Designing a helical minibinder against a bacterial GTP cyclohydrolase 1 type 2 homolog

This site posed a mixed chemical problem: greasy helical surfaces lay beside a loop with exposed backbone groups, with both acidic and basic side chains nearby. A binder had to cover the nonpolar parts while accommodating their polar neighbours. The target was a bacterial GTP cyclohydrolase 1 type 2 homolog. All structures and binding outcomes here were computed, and none was measured.

Target sequence: MKPSIADLLDLIDSMAPFSLAEAWDNSGLQVGSRTWPGSKVLLALDVTPQVVAEAVSWGADLVLTHHPLVMGPISSIDFSSIQGSIIALCARHRISIVSAHTNLDKAHQGLNDYFARQIDVFPGSSVEPMIPETEDASIGTGRIYTLETRLTLNRLVEQIKSRLKISSVRYVGDRDLMVNTLALCTGSGGSLVGTFLKSGADVFITGDVKYHEARNVEQAGLGLIDVGHFASEHMVIALLAERLRAWAKTTGFEIKVKAFDGEKDPFITV

Starting binder: MTKREQLEALADRLVEALRRVGNGEITEAEFKAIVAEILDEAREVLGDDAPDNSDDPDAIMLQLFEYIDDRFR

Backbone model:
């Protein structure tokens, strides 16, 4: 039995309700139709030209991403532009585009929880959101983990670099700072520095940190690790692949899941 | 080559241009130029099947895709 796009939207909604998405966000169906086939799924972080070209060549039914193709209102569609060509090709080939974005960030066992597991940070006896969304303590913006075993900031930095297989990060704080409580927000969490400072956490892990945000953490005598937006979120592909394959096994749906190969951080560090 | 085969080849060129711009092999300006060439060729190949406003590149793009889809019904 082969799923429709509607079946896939129901799966995503069950694991990360679309109602959790920020008001400014555009999670869900971007292009396509709920009635279209959804059996061949191409996973990526972003809807880029090369991802869509691969979707066409492979014969994908769905491009499922973390970041939406369309974030704000569209006043025109120019088919000679890159975005317009993407829309035209997807319509031509019956390729839907769906994004699970801030809803997936907030969800229980969503992207933040997955990131923590991937960097081998166990939640110890407790985990909570930095900003609760509902009375359910497992849902909300960001995460705060109380570690079972304390480690120094330097050891945490090296562990992150090793687990993510990246050569560098930027960090703030004393290398010998003992970390018992860790705040986390994948992607762009610089706006949560104020929340972090009030949380009682020892270190904040995030991306896209601005200078003055970093300076505020320094002045507080706490830690900050900026791993970058891409490095903190690209693992969403593995997360979504795991969930799709488990769902197909339990439902008996026949799907093929392919991760786009070749997405790279647009920043080059020298 | 048949009309359909020619139009399918033009659609394939569009997909390849999209891949090249995504990989940084060509610029957005070069991509737009390639699309303009594809649409000029599509207008000529479509001939009498071209839309009423064949000077509108968006109309040509839509007719190109409609032509090659309708043949599979």

Each variant was made from the best design so far, called the parent, and compared with it. All changes were in the binder.

The first variant was K32→E/F65→I. Binder K32, in helix 2, had rested against target S81, and F65, in helix 3, against target A88, L89 and R92. Predicted binding was weaker, and the parent stayed. No reliable pose emerged. Isoleucine may have covered less than the aromatic ring, but the charge reversal could also have mattered.

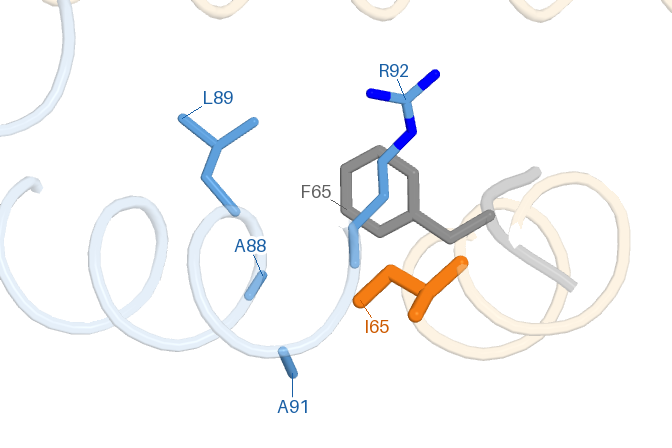
F65→I near target A88, L89 and R92, with the old side chain gray, the new one orange and target residues blue. The close-ups each come from a single predicted structure, whose polar contacts are dashed; the text goes by what most predictions agree on, which may be fewer bonds.

In L18→N/E28→T, the helix 1 leucine had contacted target P49, V52 and I86, and the helix 2 glutamate had touched target I82. The pair was predicted to be harmful and was dropped. The model could not place this binder confidently. Putting a polar amide into a greasy patch was a plausible cause, though not an isolated one.

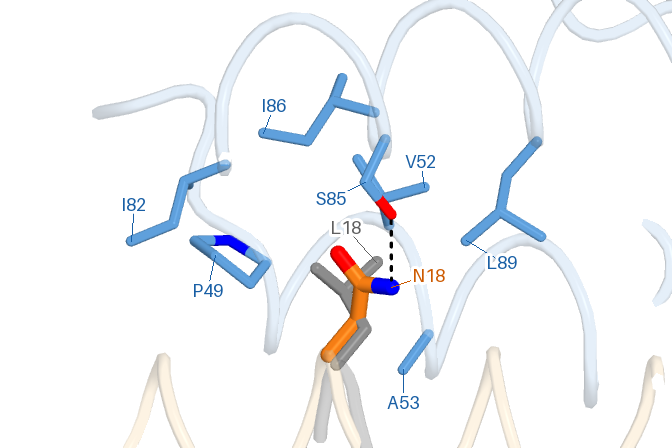
L18→N among target P49, V52, I82 and I86.

D58→A altered a helix 3 residue that had lain against target F79 and hydrogen bonded to its backbone, close to the negative charge of target D78. This was expected to enhance affinity, and it became the parent. Alanine kept the F79 packing but gave up the hydrogen bond, suggesting that relief from charge repulsion outweighed that loss.

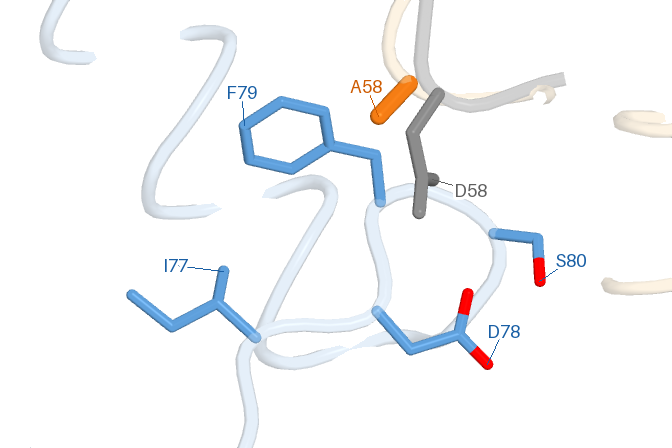
D58→A beside target D78 and F79.

Next came L14→Y/V21→I/K32→M/M61→Q. These binder residues had touched, respectively, target L89, P49 and I82, S81, and F79. The variant was much less likely to bind, by the model, and was discarded. With no trustworthy pose and several contacts altered together, no single change could be blamed.

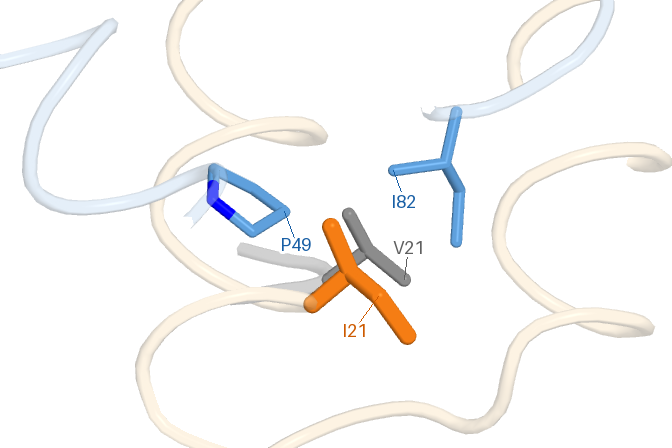
V21→I next to target P49 and I82.

A11→Q/A58→N replaced a helix 1 alanine with no steady target contact and the alanine against target F79. Predicted binding was much stronger, and both changes were carried forward. Binder Q11 hydrogen bonded to target R92 and H93, while N58 bonded to the backbone of target I77 and F79 and still packed against F79. Binder K32 lost its contact with target S81. Neutral amides probably suited both spots by supplying hydrogen bonds without charge repulsion, although their contributions could not be separated.

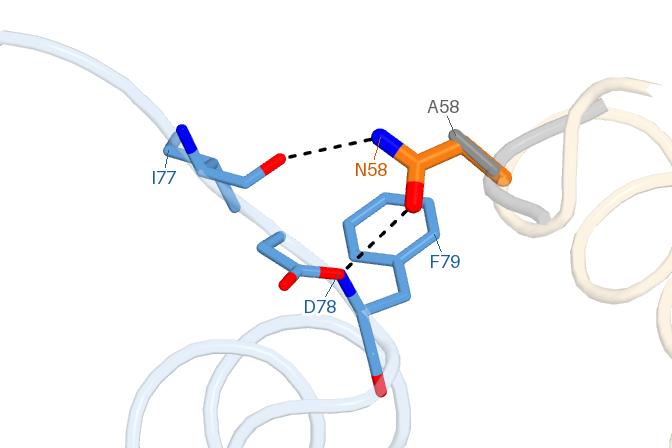
A58→N beside target I77, D78 and F79.

A50→P/D70→E changed binder loop residues that had no consistent contact with the target. It was predicted to be strongly deleterious and was rejected. Neither new residue engaged the target. Elsewhere, binder K32 regained target S81 and binder R71 left target R94. These shifts did not explain so large an effect, though proline may have constrained the loop unfavorably.

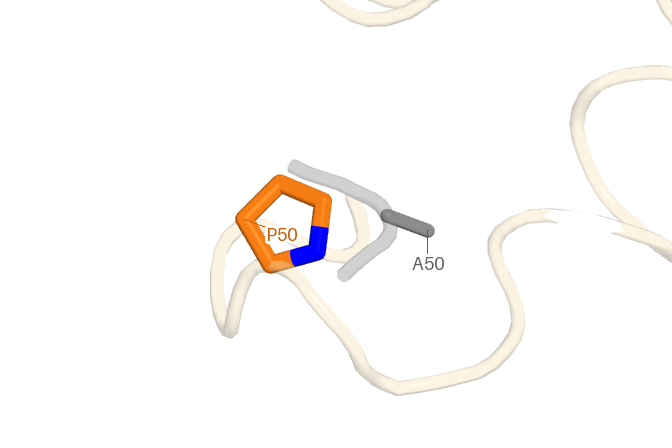
A50→P, with the old binder laid onto the new pose and no target residue close enough to draw.

In L64→M/E66→A/D70→E/R71→N, only binder R71 had been in steady contact, lying against the like-charged target R94. The set was predicted to be helpful and became the parent. None of the new residues held a steady contact in this model, but binder D69 gained a salt bridge to target R92. Binder Q11 lost its bond to target H93, and F65 lost contact with target L89. Removing a positive charge from beside the target's arginines was a plausible reason for the gain. D70→E had now appeared in both a rejected and a retained variant, leaving its own effect unclear.

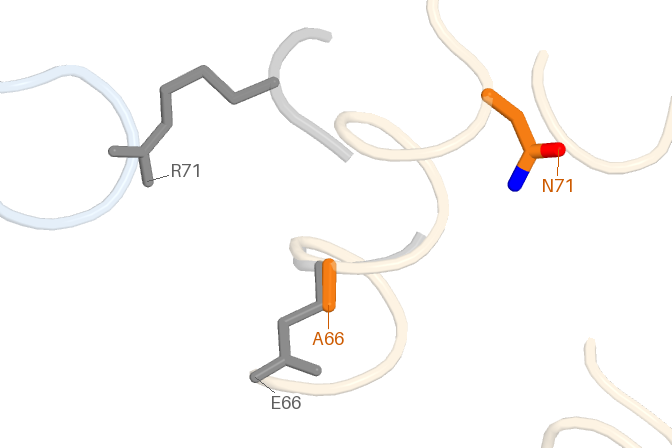
R71→N and E66→A, with the old binder laid onto the new pose and no target residue near enough to show.

G22→H added a side chain to a helix 1 position whose backbone had hydrogen bonded to target Q50. It was expected to reduce affinity greatly, so glycine stayed. Histidine touched target T48, P49 and Q50 and hydrogen bonded to Q50. Binder K32 gained a salt bridge to target D78 and contact with S80, but binder L18 lost target V52. The added bulk may have nudged the helix out of its seat, despite the new contacts.

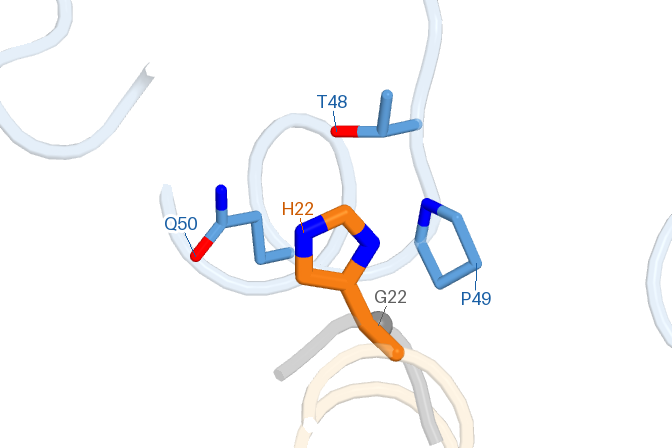
G22→H by target T48, P49 and Q50.

N58→Q lengthened the amide that had bonded to the backbone of target I77 and F79. Predicted binding was weaker, and asparagine was retained. Glutamine kept its F79 interactions but traded the I77 bond for one to target D78, while binder F65 regained target L89. The shorter amide apparently matched the loop backbone better.

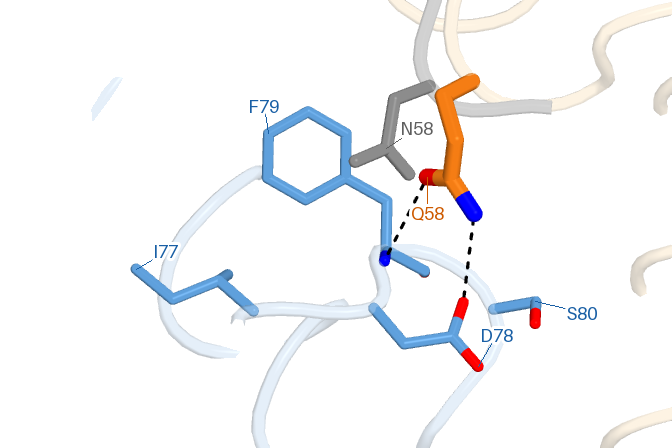
N58→Q along target I77, D78, F79 and S80.

L62→W/Q63→E changed neighbours in helix 3, where the leucine had touched target F79 and the glutamine had no stable contact. The variant was more likely to bind, by the model, and became the parent. Tryptophan only grazed F79 and glutamate made no steady contact, so the contacts did not explain the improvement.

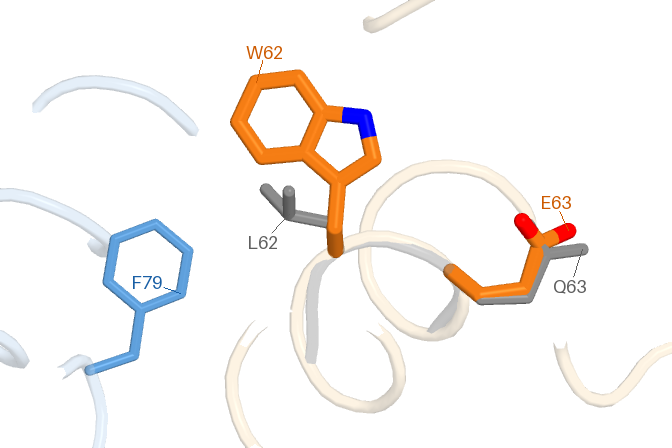
L62→W and Q63→E near target F79.

V15→A/L18→F involved the helix 1 face, where valine had contacted target A53, V56 and L89, and leucine target P49, V52 and I86. It was predicted to be very harmful and was not kept. Alanine lost the valine's contacts, while phenylalanine spread onto target A53, S85 and L89. Binder K32 picked up target S80, but binder R19 lost its A53 packing, E54 salt bridge and S57 hydrogen bond on the target. Redistributing the bulk probably disturbed how the helix sat.

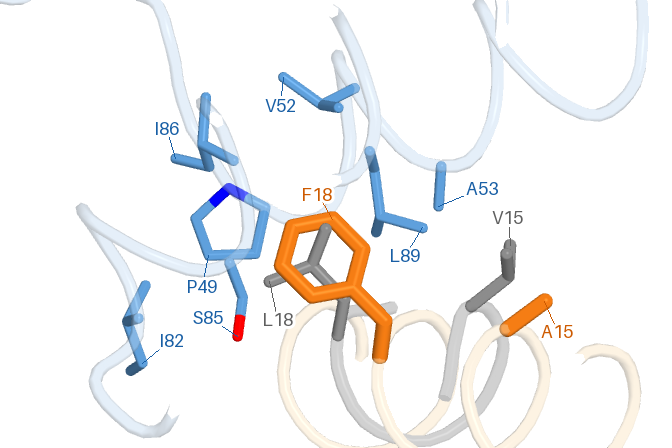
L18→F and V15→A facing target P49, V52, A53, I86 and L89.

In L14→E/V21→Y/F65→Y/F72→Y, binder L14 had touched target L89, V21 had touched P49 and I82, F65 had lain by A88 and R92, and F72 had contacted R92. Predicted binding was far weaker, and the parent stood. Binder E14 still touched L89 and hydrogen bonded to target S85. Y21 and Y65 covered much the same residues as before, but Y72 let go of R92. Binder Q11 regained target H93, while N71 lost a backbone bond to target R94 that it had made in the parent. Burying a carboxylate beside leucine may have been costly, though the other changes could have contributed.

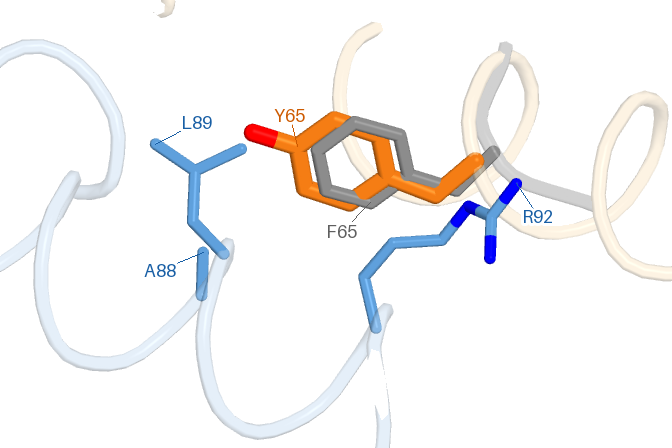
F65→Y against target A88, L89 and R92.

F31→Y/N58→D altered a helix 2 ring that had packed against target I82 and S85, along with the amide bonded to the target's I77 and F79 backbone. The pair was predicted to be deleterious and was set aside. Tyrosine kept I82 and hydrogen bonded to S85. Aspartate kept the F79 interactions but lost the I77 bond and again placed negative charge near target D78. That fitted the repulsion inferred earlier, although tyrosine might have shared the blame.

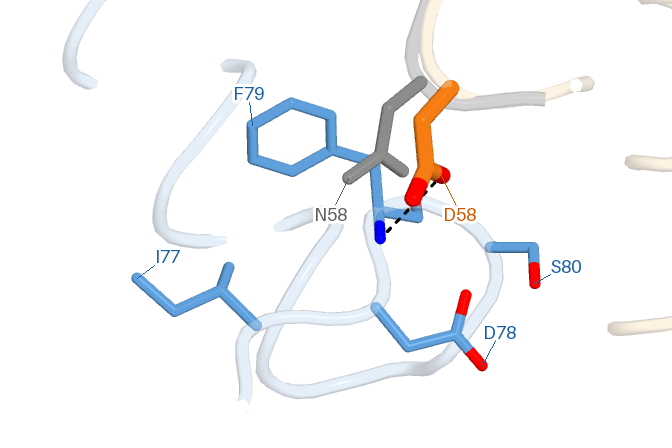
N58→D near target I77, D78 and F79.

Q11→L/E28→W replaced a glutamine that had packed against and hydrogen bonded to target R92, and a glutamate that had touched target I82. It was expected to reduce affinity sharply and was rejected. Leucine merely brushed target L89, R92 and H93, while tryptophan stayed on I82. Losing the polar link to R92 was a likely contributor, but the bulky tryptophan was not tested alone.

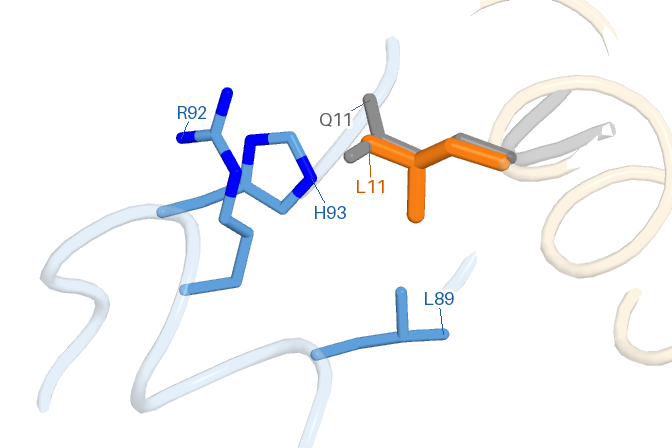
Q11→L near target L89, R92 and H93.

The best design overall was the parent established by L62→W/Q63→E. It carried A11→Q/D58→N/L62→W/Q63→E/L64→M/E66→A/D70→E/R71→N, had a confidently modelled interface, and was predicted to bind much more strongly than the starting binder.

Final binder: MTKREQLEALQDRLVEALRRVGNGEITEAEFKAIVAEILDEAREVLGDDAPDNSDDPNAIMWEMFAYIDENFR

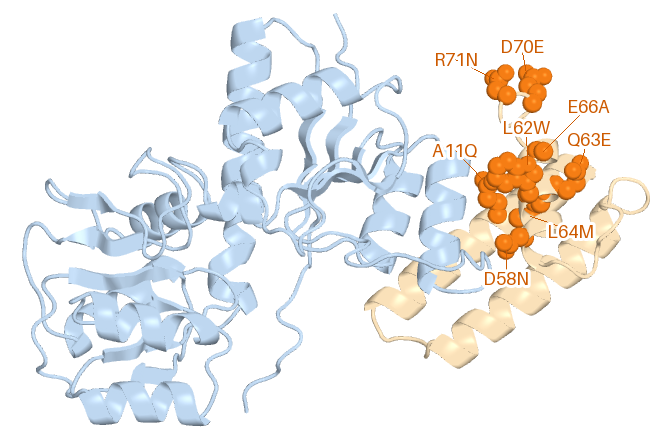
The final complex, with the target pale blue, the binder pale orange and side chains that differ from the start shown as orange spheres.

The predictions favored a close-fitting nonpolar center. Binder L14, V15, L18 and V21 covered the target patch running from P49 and V52 to I86 and L89, with F31 on target I82, M61 on F79, and F65 on A88, L89 and R92. Most evidence for keeping these came from combined changes. Binder G22 suited the approach to target Q50, and R19 supplied a positive partner for target E54.

At the edges, the predictions favored a short neutral amide at binder position 58 for the target's I77 and F79 backbone. The basic patch at target R92 and R94 appeared to suit binder Q11 and N71 as neutral polar partners, D69 as an opposite charge, and F72 as a packing surface. They argued against like charges beside target D78 and probably R94, bulk at binder position 22, and polar or resized side chains in the nonpolar center, even when these added contacts.